The target is a bZIP transcription factor, from a family known for pairing up through long helices. The site runs along its helical region, and the starting design, a 94-residue minibinder, lays two helices against it.

Target sequence: MGFGDTAKKIQTLADRAERTYKKISELRDEVDETQETVIDTSERVQRLENEMAEQRAVLDAVAEEVGVDLQRVSTEAHITDAEESASDGDGDTSDDGSGGA

Starting design: NLRQIRQILRQFQRKQRQLVDEQEEEQQQLQRRQLQRIIQIRRNGDDDEDALEQLRQVVRQSIIQDQQISQKYEQKRRQLNQRMMMMVMMALFS

Backbone model:
């Protein structure tokens, strides 16, 4: 068993470990960038929602002036979304509530 | 393995930004379209009930469609996150 051969094998393993460490370091950098992207996009969504809330307040004021019932519009939006997926173009599916089926 | 995971993360970053860009564009387009409809109604309808009813419809549709757009993109972001997590886990176990 040659000690010189063992030293070369150890040096080869150290070189491979260094290359592996560099690859792991590059992956860690990408994970960090992914976290920053998630934070940045979340902040953009929050700003967009804040802007939409301000616009919603203006729409609410207009709706009161022209006689739109805001409570019914919000309820209708949830119902219409579900029924438009099932039955396109019918309009008044809520009139169909007397289903004996 | 590590190379696949890096590519998955880069694709996820790009898709995350694309979804926010698309939501912002879609909501801004709705806003512009509805504003133009309101302006046109006011030019035509100085005095009649037809103009008032058209304005009510524009307001109603604006509220409904804005809420639908927000819900659509929230669901798309949730699905993107789930898909990214699944792809990373598959790459780790391969």
């Amino acid at each position: 068993m040659g000690f010189g051969d063992t030293a070369k094998k150890i040096q080869t393993l150290a070189d491979r470990a260094e290359r592996t460490y560099k690859k792991i370091s590059e992956l860690r950098d990408e994970v960090d960038e992914t976290q920053e992207t998630v934070i940045d996009t979340s902040e953009r969504v929050q700003r967009l929602e804040n802007e939409m809330a301000e616009q919603r307040a203006v729409l609410d004021a207009v709706a009161e002036e022209v006689g739109v019932d805001l409570q019914r519009v919000s309820t209708e939006a949830h119902i219409t979304d579900a029924e438009e997926s099932a039955s396109d173009g019918d309009g008044d599916t809520s009139d169909d509530g007397s289903g004996g089926a | 393995n590590l190379r696949q995971i890096r590519q998955i993360l880069r694709q996820f970053q790009r898709k995350q930004r694309q979804l926010v860009d698309e939501q912002e564009e879609e909501q801004q387009q709705l806003q512009r379209r509805q504003l133009q409809r309101i302006i046109q109604i006011r030019r035509n309808g100085d005095d009649d009930e037809d103009a008032l009813e058209q304005l009510r419809q524009v307001v109603r549709q604006s509220i409904i469609q804005d809420q639908q757009i927000s819900q659509k993109y929230e669901q798309k972001r949730r699905q993107l996150n789930q898909r990214m997590m699944m792809m990373v886990m598959m790459a780790l176990f391969s």

All structures and outcomes here are computed, and none has been checked by experiment. Each round makes substitutions in the working design, the best so far, and is judged against it.

Does L9Y improve the fit with the target? No, predicted binding is far worse. L9, on the binder's first helix, packs against the target's E30 and V31. With tyrosine there is no reliable model of the complex, perhaps because the ring is too bulky.

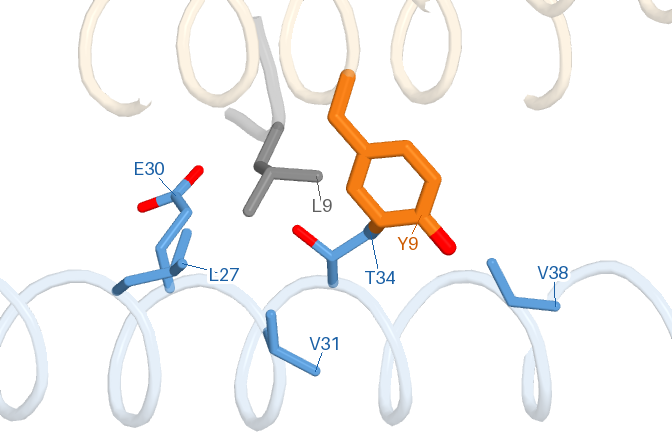
L9Y near target E30 and V31, with the old side chain gray, the new one orange and target residues blue. Here and below, any dashes link polar atoms that lie close in one sampled model; only those that persist from model to model count as bonds in the text.

Would R6Q tighten or loosen the grip? Neither, by prediction, so R6 stays. Glutamine gives up the salt bridge to target E26 but still rests on L27, suggesting that this charge pair is dispensable.

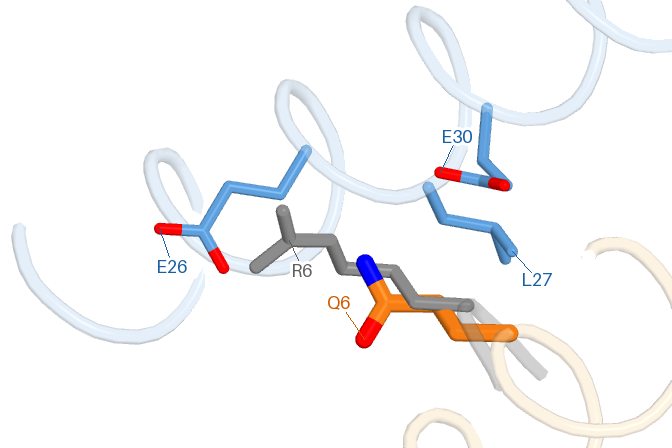
R6Q beside target E26, L27 and E30.

How does Q16L+I63F change affinity? It probably raises it, and both substitutions enter the working design. Q16 only grazes the target, whereas leucine packs against its V38 and T41. On the second helix, phenylalanine trades isoleucine's contact with target L59 for R56, L70 and S74, keeping V73. Both plausibly bury more nonpolar surface, though their contributions cannot be separated.

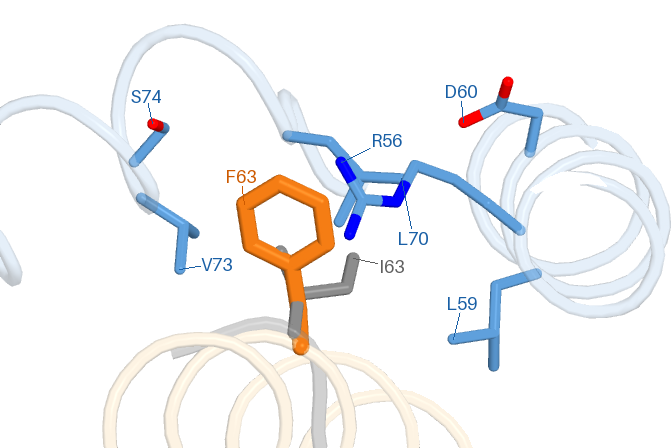
I63F among target R56, L59, L70, V73 and S74.

Is L55F a gain or a loss for binding? A predicted loss. L55 sits against target V66, while phenylalanine lies on V62 and A63. The binder shifts, losing its R42 salt bridge to target E65 and its R56 contacts with target V66. The ring may be too large to preserve the original seating.

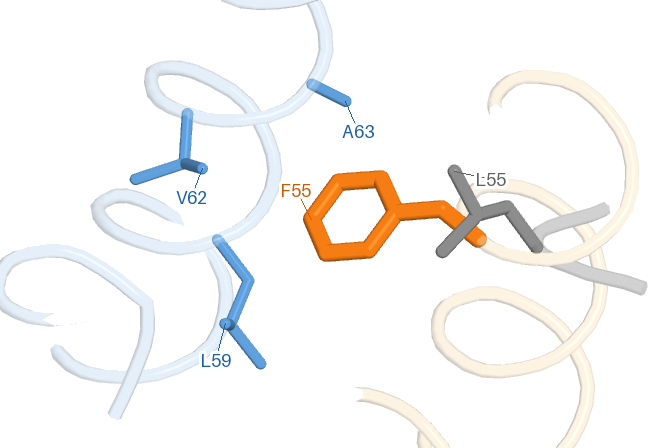
L55F near target L59, V62 and A63, with the old binder overlaid on the new pose.

Does L9F+L55A make the surfaces more complementary? No, modelled binding worsens. F9 keeps leucine's contacts and adds target T34, while A55 leaves V66 for A63. The binder moves and again loses the bridge to target E65. Either substitution could be responsible, but both positions seem to suit leucine's size.

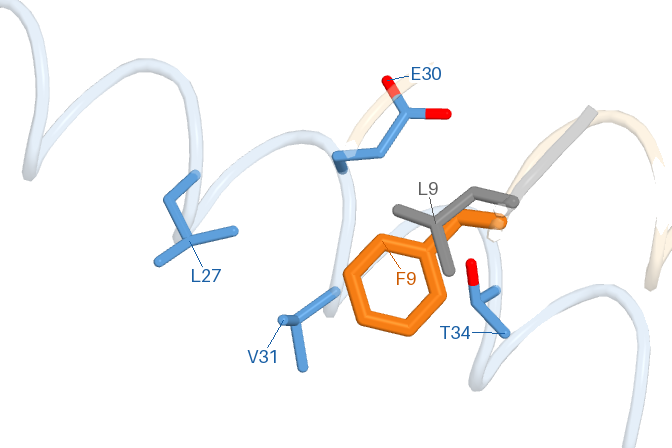
L9F near target E30, V31 and T34, with the old binder overlaid on the new pose.

Would Q13R strengthen or weaken the hold? Strengthen it, the prediction says, and it is carried forward. Glutamine already hydrogen bonds to the target's E30, T34 and T37. Arginine still packs along this stretch and adds salt bridges to E30 and E33, so its positive charge likely suits the acidic patch.

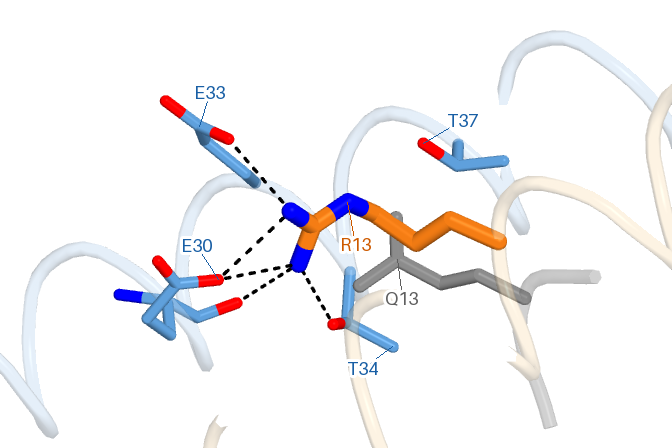
Q13R with target E30, E33, T34 and T37.

What does R17L+E24Q do to affinity? It probably lowers it. Leucine packs on target T37 and T41 but cannot make arginine's hydrogen bond to T37. Q24 reduces a salt bridge with target R44 to a hydrogen bond. The pose shifts and binder Q27 lets go of target L48. Either polar loss could matter.

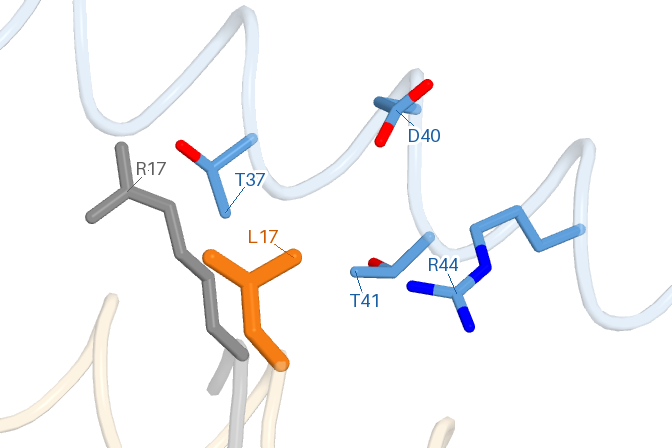
R17L beside target T37 and T41.

Does R10L+L16R come out as a gain or a loss? Seemingly a loss, as modelled. L10 forfeits the salt bridge to target E30 and hardly reaches it. R16 hydrogen bonds to target T41 and S42 but abandons V38, and the binder shifts. The new bonds apparently fail to repay the lost charge pairing and nonpolar packing.

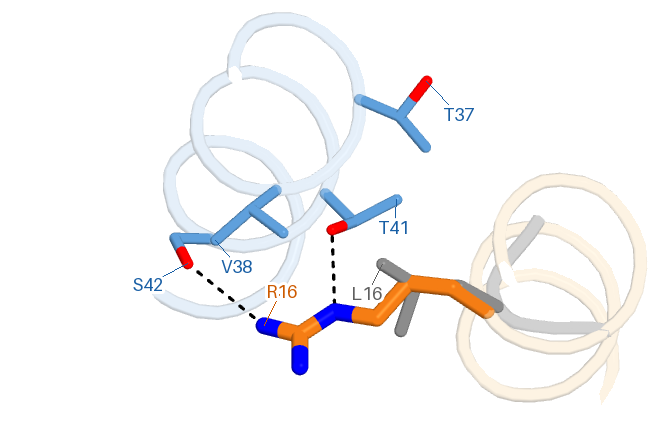
L16R near target T37, V38, T41 and S42, with the old binder overlaid on the new pose.

Does R6K improve the interface? No, predicted binding is essentially unchanged, and it is not adopted in this round. Lysine keeps the bridge to target E26 and loses contact with L27, which binder L2 picks up. As with glutamine, position 6 looks tolerant.

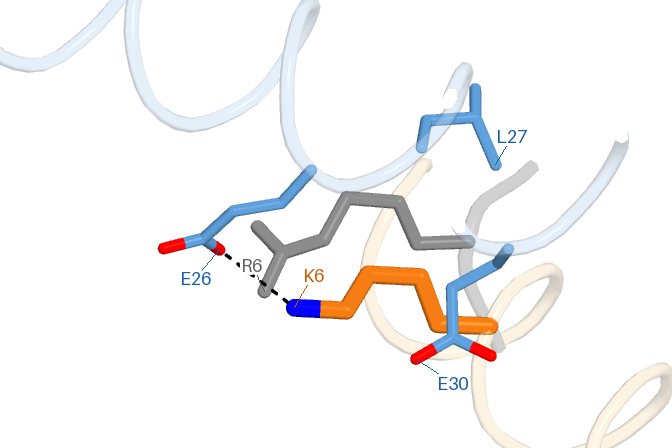
R6K beside target E26, L27 and E30.

Would R42E tighten or loosen the grip? Loosen it, in the model. Binder R42 pairs with target E65, whereas glutamate finds no lasting partner. The pose shifts and binder Q27 loses target L48 and M52. Swapping attraction for a like charge plausibly removes an anchor.

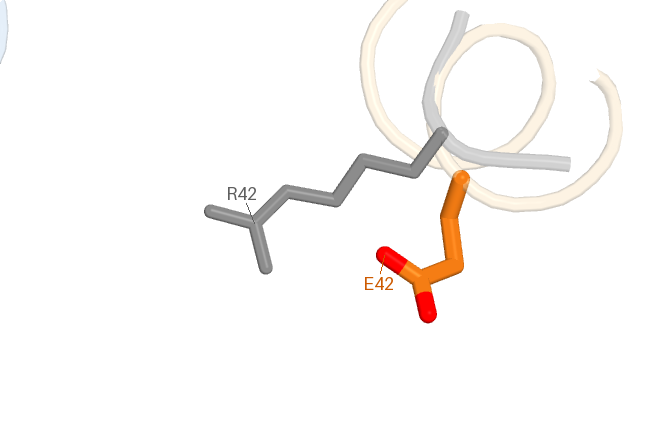
R42E, with the old binder overlaid on the new pose and no target residue close enough to draw.

How does L2I+R6K+L35N+N81D affect affinity? It probably raises it, and all four join the working design. I2 adds target L27 to the K23 contact that leucine made, and K6 preserves arginine's contacts. N35 hydrogen bonds to target Q55, which leucine did not engage, while binder Q31 loses its own bond there. Position 81 makes no steady contact either way. R6K alone was neutral, so I2 and N35 are plausible contributors, but neither is tested separately.

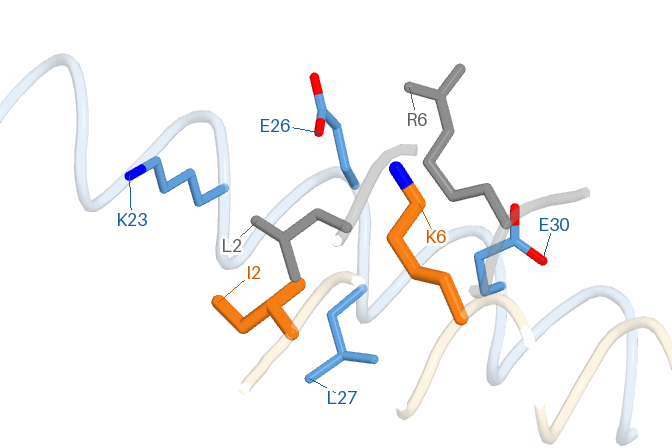
R6K and L2I with target K23, E26, L27 and E30.

Is R3D+Q67E a gain or a loss? A predicted wash, so neither is kept. D3 forms a salt bridge to target K23 where arginine had no stable contact, while E67 drops glutamine's hydrogen bond to target S74. The effects could cancel, or both could be small.

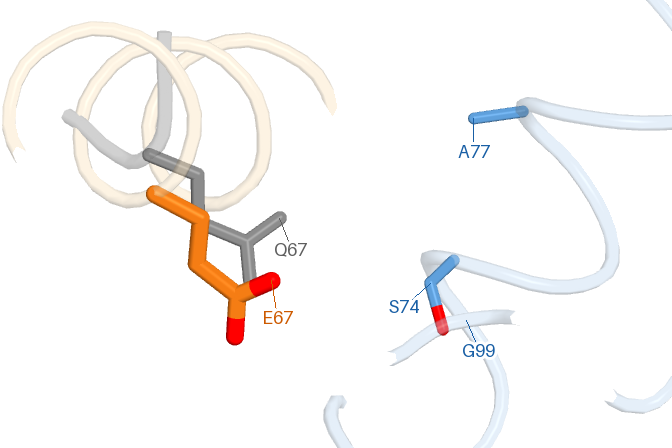
Q67E near target S74 and A77.

Does Q67E alone improve complementarity? No, computed binding stays about level, and Q67 remains. The bond to target S74 disappears again without evident cost, which implies that the D3 bridge also added little.

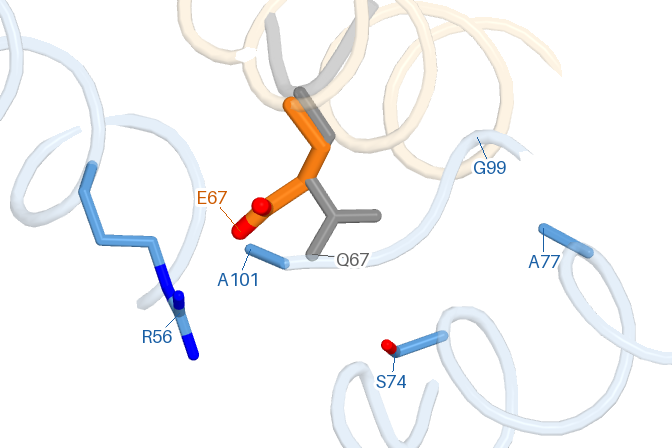
Q67E near target R56, S74 and A77.

Would L16E+R37K firm up or relax the hold? Relax it greatly, by prediction. E16 hydrogen bonds to target T41 but loses leucine's packing on V38, and the binder shifts, shedding contacts with target L48 and Q55. Neither residue at binder position 37 engages the target, so the likelier cause is a charge placed against nonpolar surface, echoing L16R.

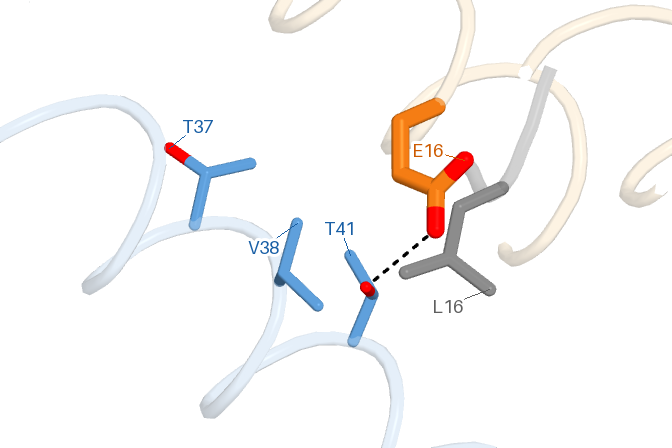
L16E with target T37, V38 and T41.

How does L52R+Q61A change affinity? It probably leaves it unchanged, and the pair is set aside. Arginine covers target V66 as leucine did, presumably with its long carbon stem, and adds a hydrogen bond to the E65 backbone. Binder position 61 has no regular contact before or after.

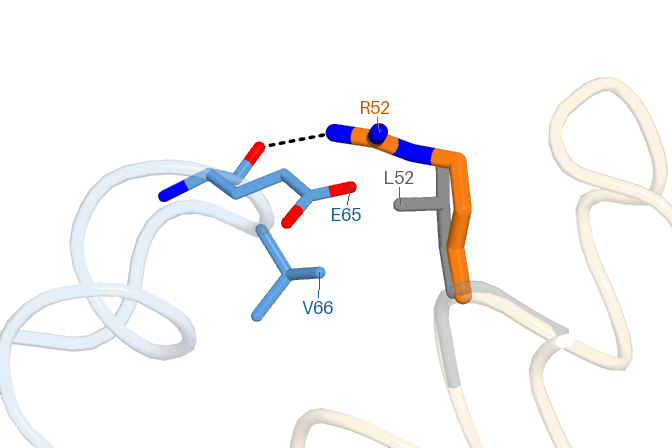
L52R near target E65 and V66, with the old binder overlaid on the new pose.

Is R60I a gain or a loss for binding? Seemingly neither, in the model, so R60 stays. Both side chains lie against target V68 and V73, suggesting that this spot uses packing more than charge.

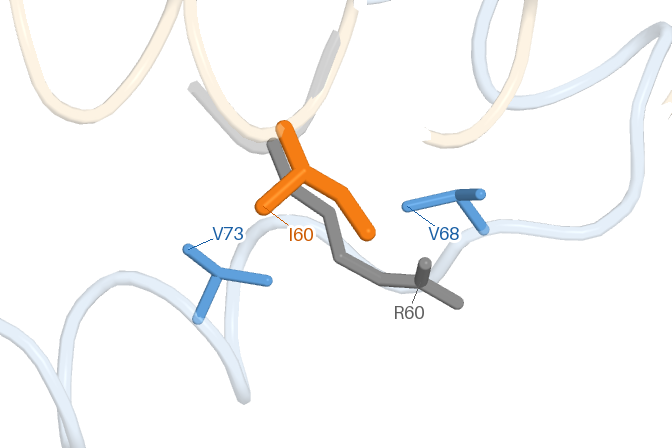
R60I against target V68 and V73.

Does R13Y give a better fit? No, predicted binding falls sharply. Arginine pairs with target E30 and hydrogen bonds to T34, while tyrosine leaves no trustworthy pose to inspect. Since glutamine was accommodated here too, the site may need a flexible polar side chain rather than a rigid ring.

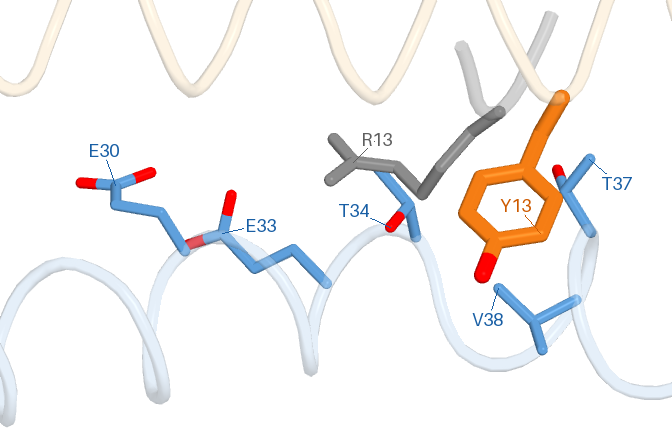
R13Y near target E30, E33, T34 and T37.

Would R10Q+V20E+E24D+Q27I tighten or loosen the grip? Loosen it considerably, as computed. Q10 replaces the salt bridge to target E30 with a hydrogen bond. E20 gains a bridge to target R44 and D24 retains one, crowding acids beside binder D21. I27 keeps target M52 but loses glutamine's packing and backbone bond at L48. The binder's K6 and N35 also lose polar contacts, and no single substitution can be blamed.

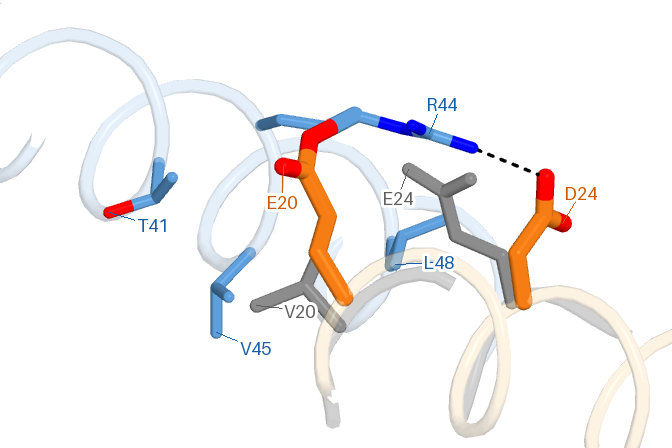
V20E and E24D with target T41, R44, V45 and L48.

The best design carries Q16L+I63F, Q13R and L2I+R6K+L35N+N81D. Its predicted binding is far better than the start's, with a confidently modelled interface.

Final design: NIRQIKQILRQFRRKLRQLVDEQEEEQQQLQRRQNQRIIQIRRNGDDDEDALEQLRQVVRQSFIQDQQISQKYEQKRRQLDQRMMMMVMMALFS

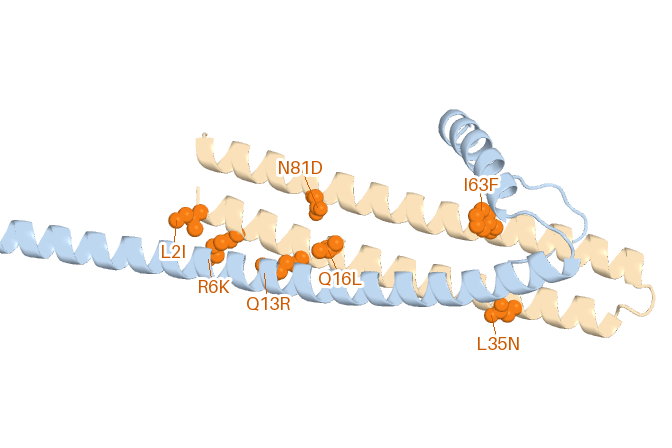
The final complex, target pale blue and binder pale orange, with side chains that differ from the start as orange spheres.

The predictions favor a binder that matches this target's alternating nonpolar and charged patches. They prefer leucine at binder positions 9, 16 and 55, facing target V31, V38 and V66, and arginine at 13 and 42, facing the acids E30 and E65. Phenylalanine at 63, against target L70 and V73, also appears useful, although it arrives together with L16.

With less certainty, they favor keeping the binder's R10, R17, E24 and Q27, whose polar contacts are altered only in combinations. Binder positions 3, 6, 52, 60, 61 and 67 tolerate the substitutions tried. The things to avoid are aromatic rings at 9, 13 and 55, either charge at 16, and an acid at 42. An extra salt bridge or hydrogen bond does not by itself ensure a predicted gain, especially when it costs nonpolar packing.